The target is a bacterial transcription regulator PadR N-terminal domain-containing protein.

Target sequence: MTQRHGFIGEFEQMVLLAVLQLGTAAYGPDISDELEQKANRRVSRGALYSSLDRLKHKGFLRWEIEGATSERGGHPKRRFEVTPAGLKALRAAHQALANLTAGLEEVLG

Starting nanobody, numbered sequentially along the chain: QVQLQESGGGLVQAGESLRLSCAASGGTSSVNSMGWFRQAPGKEREFVASISLVRRTTYAMDFVKGRFTISRDNSKNTLYLQMNSLKPEDTAVYYCAALKLAITFVSAERYEYWGQGTQVTVSS

Predicted structure:
Amino acid sequence: MTQRHGFIGEFEQMVLLAVLQLGTAAYGPDISDELEQKANRRVSRGALYSSLDRLKHKGFLRWEIEGATSERGGHPKRRFEVTPAGLKALRAAHQALANLTAGLEEVLG
Amino acid sequence: QVQLQESGGGLVQAGESLRLSCAASGGTSSVNSMGWFRQAPGKEREFVASISLVRRTTYAMDFVKGRFTISRDNSKNTLYLQMNSLKPEDTAVYYCAALKLAITFVSAERYEYWGQGTQVTVSS
């Protein structure tokens, strides 16, 4: 059991941030690219989708299937969005880290 | 208080084009993203397209991609939706929406400000 309801690990925080950075265009491959380009995190496809599913189960993320309906073709793809609960949890984690890093600029850069 | 007013709706024939406008006023310096939604009778409000004013990015749903283009005229605080190659299934009330966050969402409940809507009717 987690230390408290809604705990977000470091990697999960990065996934949520990557989804937010992509806005309405947050698809799995784009999230992977964002993590690599912005956070230098190379992640297997399986590990990424595992984390996305866990975040959805926790209520911090949701997705809809887009495309590939009967009208035009194309392939269905999951589009991800951070929920209000996910944003609240992320804000709390961000603030806690900011509080702990205050005054450490010389050490951390 | 942010106020949004849509205009430019009407009755058109299939295959024709229409440009919707959404004039924004009041407190608009706090608006960082905007979008268009539509609602056909008996259906839920559906996301069409969005723009982040701060991030300068746009997105449109696949069912309108290539036909609809969202844009903004910053000098007039006006959001546009250019709708080309209209189809009867595009018939709906179109709503302009706005949000303080610089990120955009497909989910309508995330948007804080809404216009009254403008009717678009596409006949065959």
């Amino acid at each position: 059991m987690t230390q408290r309801h809604g705990f977000i690990g470091e990697f999960e925080q990065m996934v949520l941030l990557a989804v937010l950075q992509l806005g309405t265009a947050a698809y799995g491959p784009d999230i992977s690219d964002e993590l690599e380009q912005k956070a230098n995190r190379r992640v297997s496809r399986g590990a990424l989708y595992s984390s996305l599913d866990r975040l959805k189960h926790k209520g911090f993320l949701r997705w809809e299937i887009e495309g590939a309906t009967s009208e035009r073709g194309g392939h269905p793809k999951r589009r991800f969005e951070v929920t209000p609960a996910g944003l609240k949890a992320l804000r709390a984690a961000h603030q806690a880290l900011a509080n702990l890093t205050a005054g450490l600029e010389e050490v951390l850069g | 208080q942010v106020q949004l007013q849509e205009s430019g709706g009407g009755l058109v024939q299939a295959g024709e084009s229409l440009r919707l406008s959404c004039a924004a006023s009041g407190g608009t310096s706090s608006v960082n993203s905007m979008g268009w939604f539509r609602q056909a009778p008996g259906k839920e409000r559906e996301f069409v397209a969005s723009i982040s004013l701060v991030r300068r990015t746009t997105y449109a749903m696949d069912f309108v991609k290539g036909r609809f283009t969202i844009s903004r005229d910053n000098s007039k605080n006006t959001l546009y939706l250019q709708m080309n190659s209209l189809k009867p299934e595009d018939t709906a009330v179109y709503y302009c929406a706005a949000l303080k966050l610089a990120i955009t969402f497909v989910s309508a409940e995330r948007y804080e400000y809404w216009g009254q809507g403008t009717q678009v009717t596409v006949s065959s």

All structures and outcomes described here are computed predictions, and none has been tested experimentally.

The first candidate carries Thr104Asp in the binder's CDR3, where the threonine only grazes target Gly23 and Thr24. Predicted binding is weaker, and the starting design remains the template. The variant has no reliable bound arrangement, possibly because a carboxylate is costly to place against this uncharged stretch of target loop.

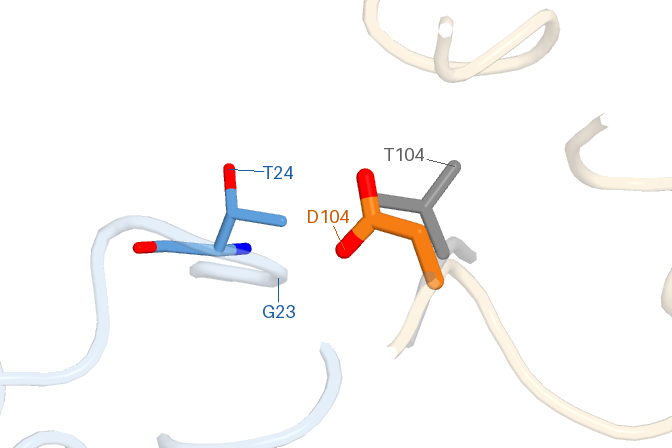
Thr104Asp beside target Gly23 and Thr24, with the old side chain in gray, the new one in orange and target residues in blue. The close-ups each come from a single predicted structure, whose polar contacts are dashed; the description keeps to bonds found in a majority of the models.

Tyr59Val replaces a CDR2 tyrosine that rests against target Thr24 and Ala25. The modelled interaction gets weaker, so the template is unchanged. The valine cannot be placed with confidence, but a short side chain with no polar group probably has little to offer this loop.

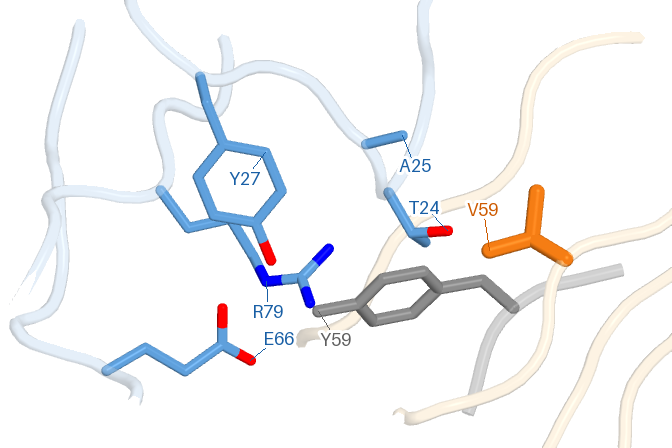
Tyr59Val with target Thr24, Ala25, Tyr27, Glu66 and Arg79.

Thr104Ser/Phe105Gln alters neighbouring CDR3 residues: the threonine at the edge of target Gly23 and Thr24, and a phenylalanine lying against target Glu81. The pair is expected to hurt binding and is dropped. No dependable pose emerges. Loss of the aromatic surface is a plausible cause, although the two mutations cannot be judged separately.

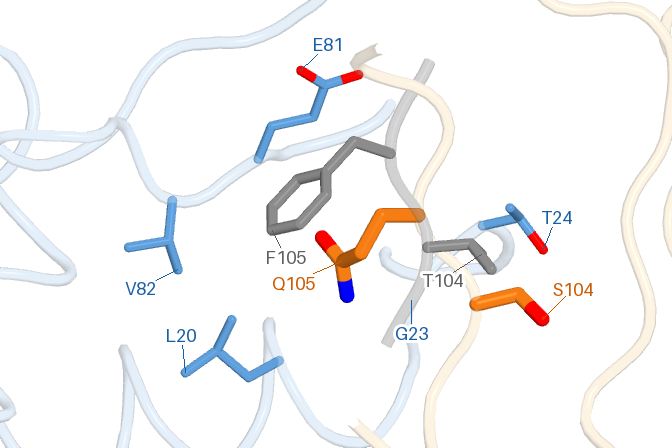
Thr104Ser/Phe105Gln with target Leu20, Gly23, Thr24 and Glu81.

Phe105Leu changes only the ring that contacts target Glu81, keeping the position hydrophobic. This mutation is predicted to weaken binding, and the starting design stays in place. The bound geometry is uncertain, but the result suggests that hydrophobicity alone is insufficient and that the size or flatness of the ring matters.

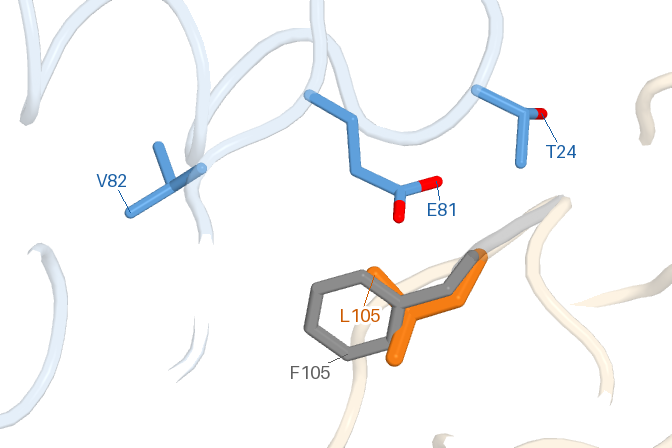
Phe105Leu laid onto the earlier design's pose, with target Thr24, Glu81 and Val82.

Arg110Tyr replaces a CDR3 arginine that forms a salt bridge with target Glu81, hydrogen bonds to the backbone of target Val82 and touches target Pro84, while sitting near the like charge of target Arg62. Predicted binding is stronger, and this candidate becomes the template. The tyrosine gives up the salt bridge but hydrogen bonds to the target backbone at both Val82 and Thr83, and still lies against Pro84. Elsewhere, binder Phe105 reaches target Leu20, binder Ser107 adds a backbone hydrogen bond to target Glu81, and binder Glu109 meets target Pro84. Relief of the charge repulsion, together with a ring suited to the proline surface, may let the whole loop settle more closely.

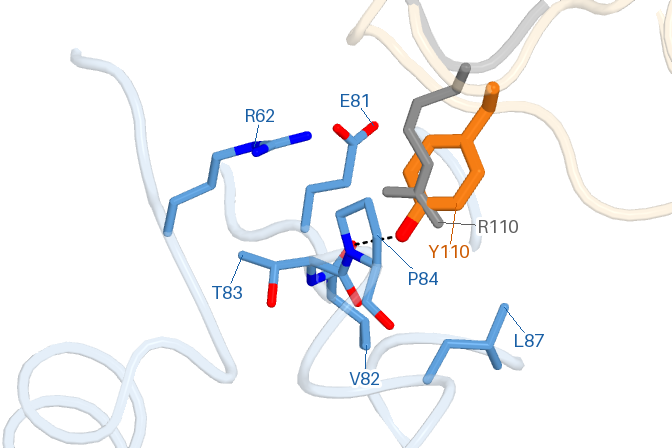
Arg110Tyr with target Arg62, Glu81, Val82, Thr83 and Pro84.

Val106Ala/Glu109Asp shortens two CDR3 side chains. The valine contacts target Thr24 and Arg79 and makes a backbone hydrogen bond to target Glu81, while the glutamate pairs with target Arg62 and touches target Pro84. The modelled interaction gets stronger, and both mutations enter the template. The backbone bond and salt bridge survive, although the other contacts of both residues disappear. Binder Phe47 gains contact with target Thr24, and binder Tyr110 now leans on target Val82 and Thr83. Smaller side chains may allow their neighbours a closer approach, but neither mutation can be credited alone.

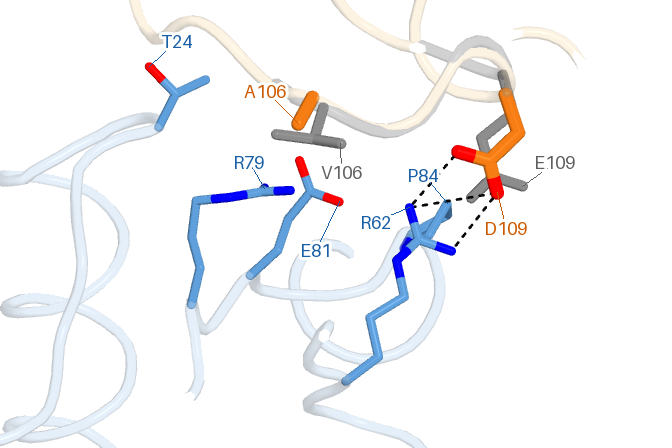
Val106Ala/Glu109Asp with target Thr24, Arg62, Arg79, Glu81 and Pro84.

Ser50Glu/Phe105Ile changes a CDR2 serine that scarcely reaches target Thr24, along with the phenylalanine now resting on target Leu20 and Glu81. Predicted binding is much weaker, and neither mutation is kept. The complex cannot be modelled reliably. Loss of the ring would agree with the Phe105Leu result, though a new charge beside the target loop could also contribute.

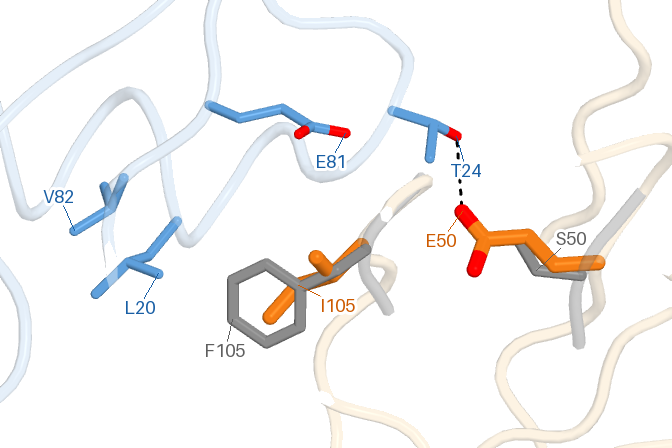
Ser50Glu/Phe105Ile with target Leu20, Thr24, Glu81 and Val82.

Tyr110Ser removes the ring that lies along target Val82, Thr83 and Pro84 and hydrogen bonds to the backbone of the first two. The change is expected to hurt, so the template retains tyrosine. Serine makes a hydrogen bond to target Arg62 in place of all those contacts, and binder Met61 loses its contact with target Arg79. A hydroxyl on so short a side chain apparently cannot reach the same backbone groups.

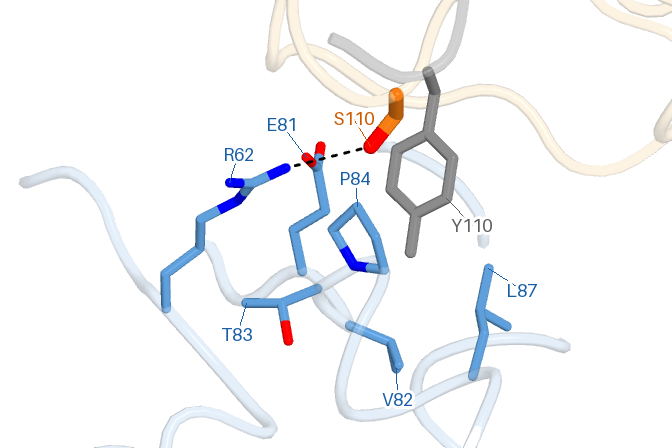
Tyr110Ser with target Arg62, Val82, Thr83 and Pro84.

Tyr110Leu puts an aliphatic side chain in place of the same tyrosine along target Val82 to Pro84. The modelled interaction gets weaker, and the template stands. Leucine still touches target Pro84, as binder Asp109 now does, but the hydrogen bonds to the target backbone are gone. This site seems to reward a side chain that supplies both nonpolar surface and a polar tip.

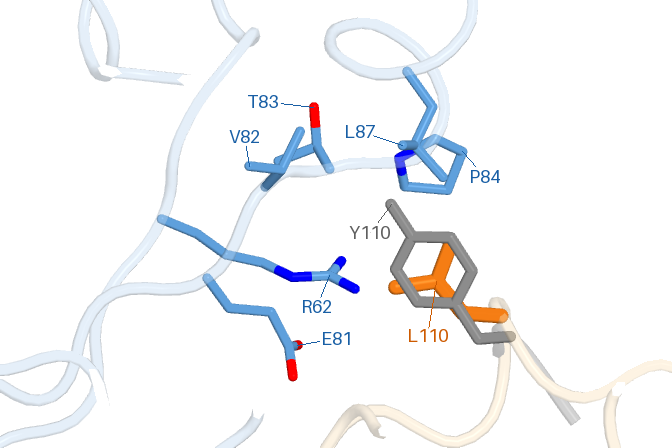
Tyr110Leu with target Val82, Thr83, Pro84 and Leu87.

Ile103Val/Thr104Asn trims the CDR3 isoleucine that contacts target Leu20 and replaces the threonine brushing target Gly23 and Thr24. Together they are predicted to weaken binding greatly and are discarded. No trustworthy pose is available to explain the loss. Reduced hydrophobic contact with the target leucine and a poor fit of asparagine against the loop are both possible.

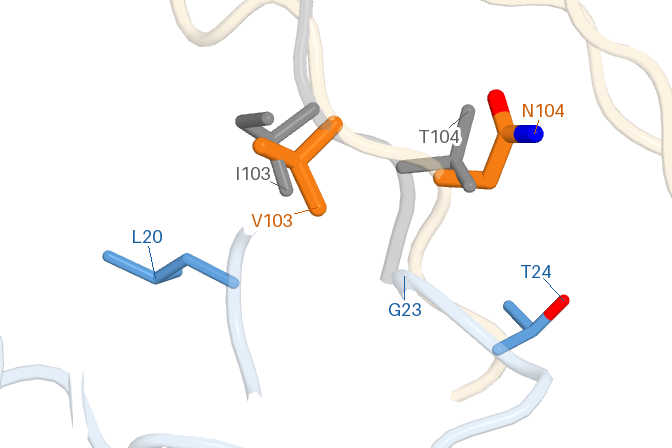
Ile103Val/Thr104Asn with target Leu20, Gly23 and Thr24.

Ser50Tyr introduces a large aromatic residue where the serine makes only marginal contact with target Thr24. The modelled interaction gets far weaker, leaving the template as it is. The binder's placement becomes uncertain, perhaps because the space beside the target threonine is too small for a ring.

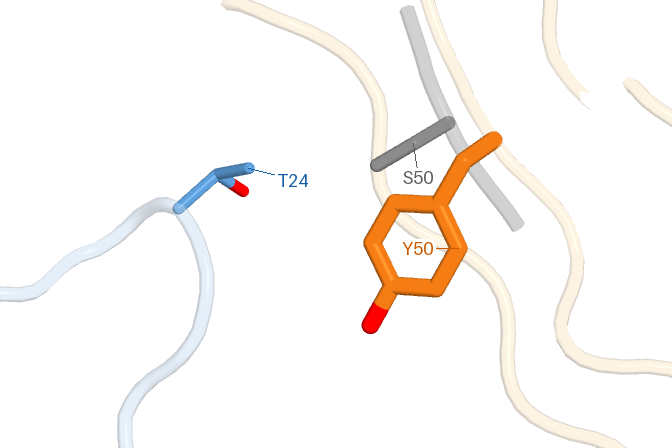
Ser50Tyr beside target Thr24.

Tyr59Lys replaces the CDR2 tyrosine, which in this template lies against target Thr24 and Ala25 and hydrogen bonds to target Tyr27. Predicted binding is much weaker, and the mutation is not retained. Lysine preserves the contacts with target Thr24 and Tyr27 and loses the one with Ala25, a small difference that does not explain so large an effect. A positive charge in the vicinity of target Arg79 may be unfavourable.

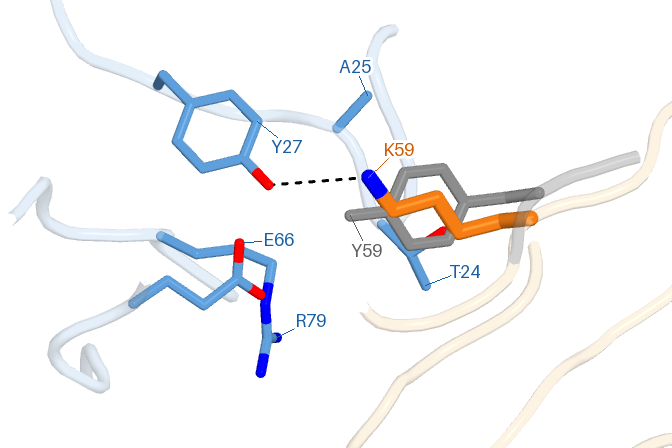
Tyr59Lys with target Thr24, Ala25, Tyr27, Glu66 and Arg79.

Ala106Gly/Tyr110Asp changes the alanine that makes a backbone hydrogen bond to target Glu81 and the tyrosine that covers target Val82 to Pro84. The combination is expected to hurt severely and is set aside. It yields no convincing bound structure. Losing the tyrosine is already unfavourable in the single mutants, and a more flexible backbone or an acid near target Glu81 could add to the cost.

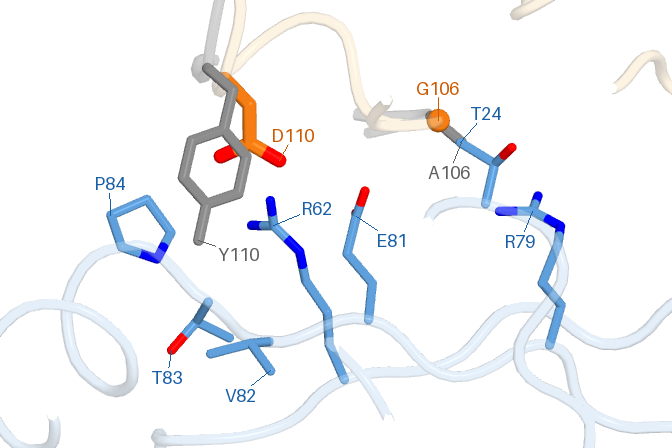
Ala106Gly/Tyr110Asp laid onto the earlier design's pose, with target Glu81, Val82, Thr83 and Pro84.

Ser50Gly/Tyr59Asp alters two CDR2 residues: the serine just within reach of target Thr24, and the tyrosine contacting target Thr24, Ala25 and Tyr27. Predicted binding is about the same, so the template is not replaced. Glycine has no persistent target contact, whereas aspartate sits against target Thr24 and hydrogen bonds to its side chain and backbone. Binder Arg55 loses its bond to the backbone of target Gln21, and binder Tyr110 no longer rests against target Val82. The new bonds may offset these losses, suggesting that a ring at binder position 59 is dispensable in this combination.

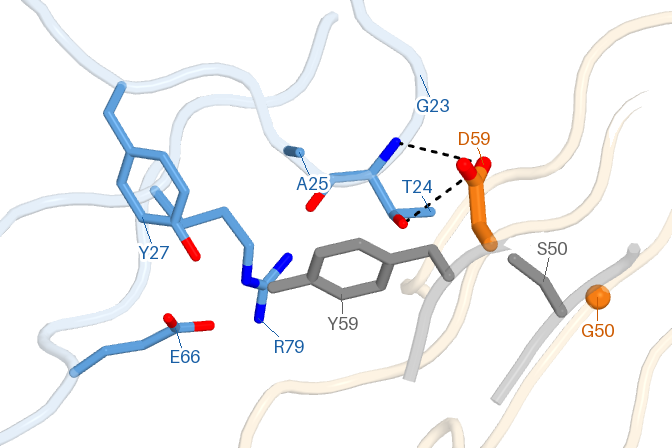
Ser50Gly/Tyr59Asp with target Gly23, Thr24, Ala25 and Tyr27.

Ser50Asn gives a somewhat longer polar side chain to the position that skims target Thr24. It is predicted to strengthen binding and joins the template. Asparagine hydrogen bonds to target Thr24, and binder Thr104 gains a bond to that residue's backbone, while binder Met61 loses contact with target Arg79. The amide appears long enough to bridge a gap that serine leaves, without the bulk of tyrosine or the charge of glutamate.

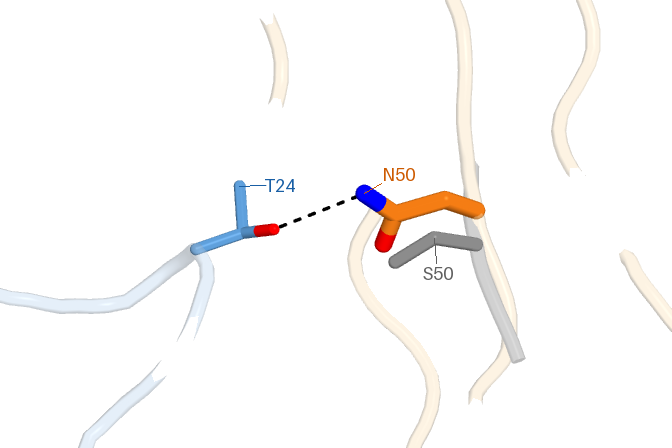
Ser50Asn beside target Thr24.

Phe105Leu is now made on the updated template, in which the ring touches both target Leu20 and Glu81. The modelled interaction gets much weaker, and phenylalanine stays. Leucine maintains contact with target Glu81 but not Leu20, and binder Arg55 no longer lies against target Gln21. The ring probably spans two parts of the target that the smaller side chain cannot cover at once.

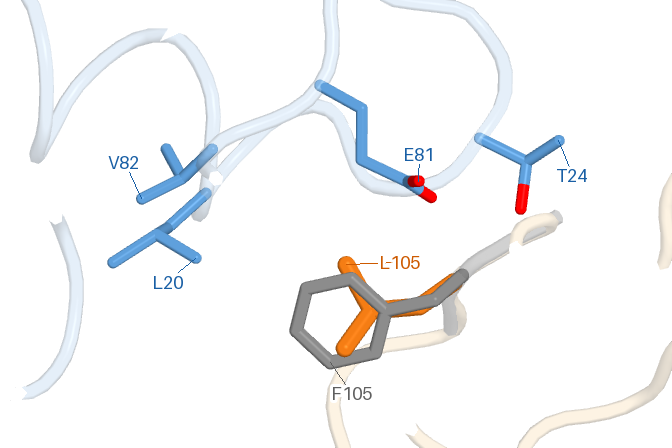
Phe105Leu with target Leu20, Thr24, Glu81 and Val82.

Asp109Tyr replaces the CDR3 aspartate that forms a salt bridge with target Arg62. The mutation is expected to hurt binding greatly and is not carried forward. Tyrosine rests on target Pro84 instead, and this nonpolar contact seems to be a poor exchange for the charge pair.

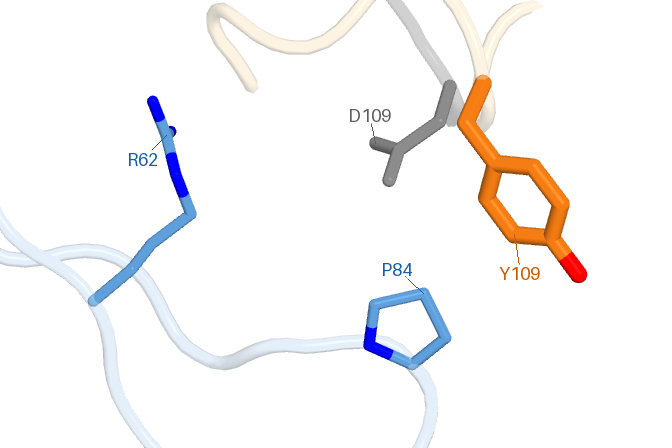
Asp109Tyr with target Arg62 and Pro84.

Asp109Trp substitutes a larger ring system for the same partner of target Arg62. Predicted binding is far weaker, and the template keeps its aspartate. Tryptophan likewise contacts target Pro84 and forms no salt bridge, which supports the inference that negative charge matters more here than added surface.

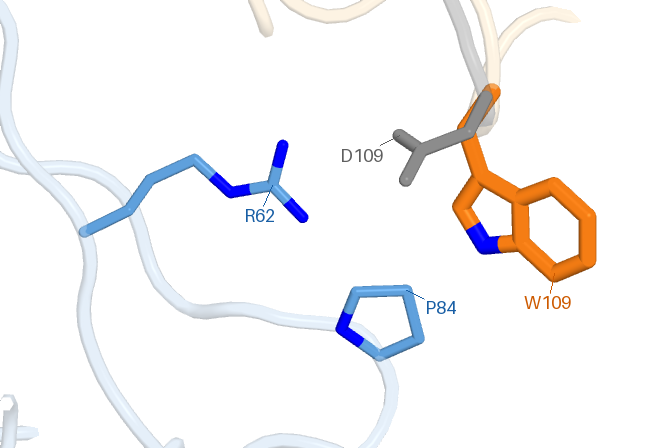
Asp109Trp with target Arg62 and Pro84.

The best design overall is Ser50Asn/Val106Ala/Glu109Asp/Arg110Tyr. Its predicted binding is much stronger than that of the starting nanobody, and its interface is modelled with confidence.

Final sequence: QVQLQESGGGLVQAGESLRLSCAASGGTSSVNSMGWFRQAPGKEREFVANISLVRRTTYAMDFVKGRFTISRDNSKNTLYLQMNSLKPEDTAVYYCAALKLAITFASADYYEYWGQGTQVTVSS

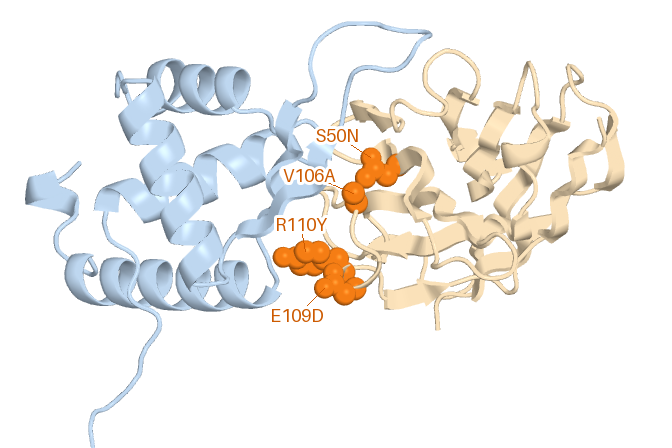
The whole final complex, with the target in pale blue, the binder in pale orange and the side chains that differ from the start as orange spheres.

The predictions favour a binder whose CDR3 runs along target Glu81 to Pro84. At binder position 110 they prefer tyrosine, which both covers the proline and hydrogen bonds to the target backbone. Binder position 109 is best left acidic to pair with target Arg62, with aspartate preferred in combination with a small alanine at 106. Binder Ala106 and Ser107 make backbone hydrogen bonds to target Glu81, and the serine also bonds to target Arg62. Binder Phe105 supplies an aromatic ring spanning target Leu20 and Glu81, with binder Ile103 adding hydrophobic contact to the leucine.

Around target Thr24, the predictions favour compact, neutral hydrogen-bonding residues, namely binder Asn50 and Thr104, supported by the rings of binder Phe47 and Tyr59. In the final model that tyrosine also hydrogen bonds to target Tyr27 and Glu66, and binder Arg55 bonds to target Gln21. Changes to the binder that are expected to hurt include a bulky ring at 50, valine or lysine at 59, aspartate at 104, loss of the ring at 105 or 110, and an aromatic residue in place of the acid at 109.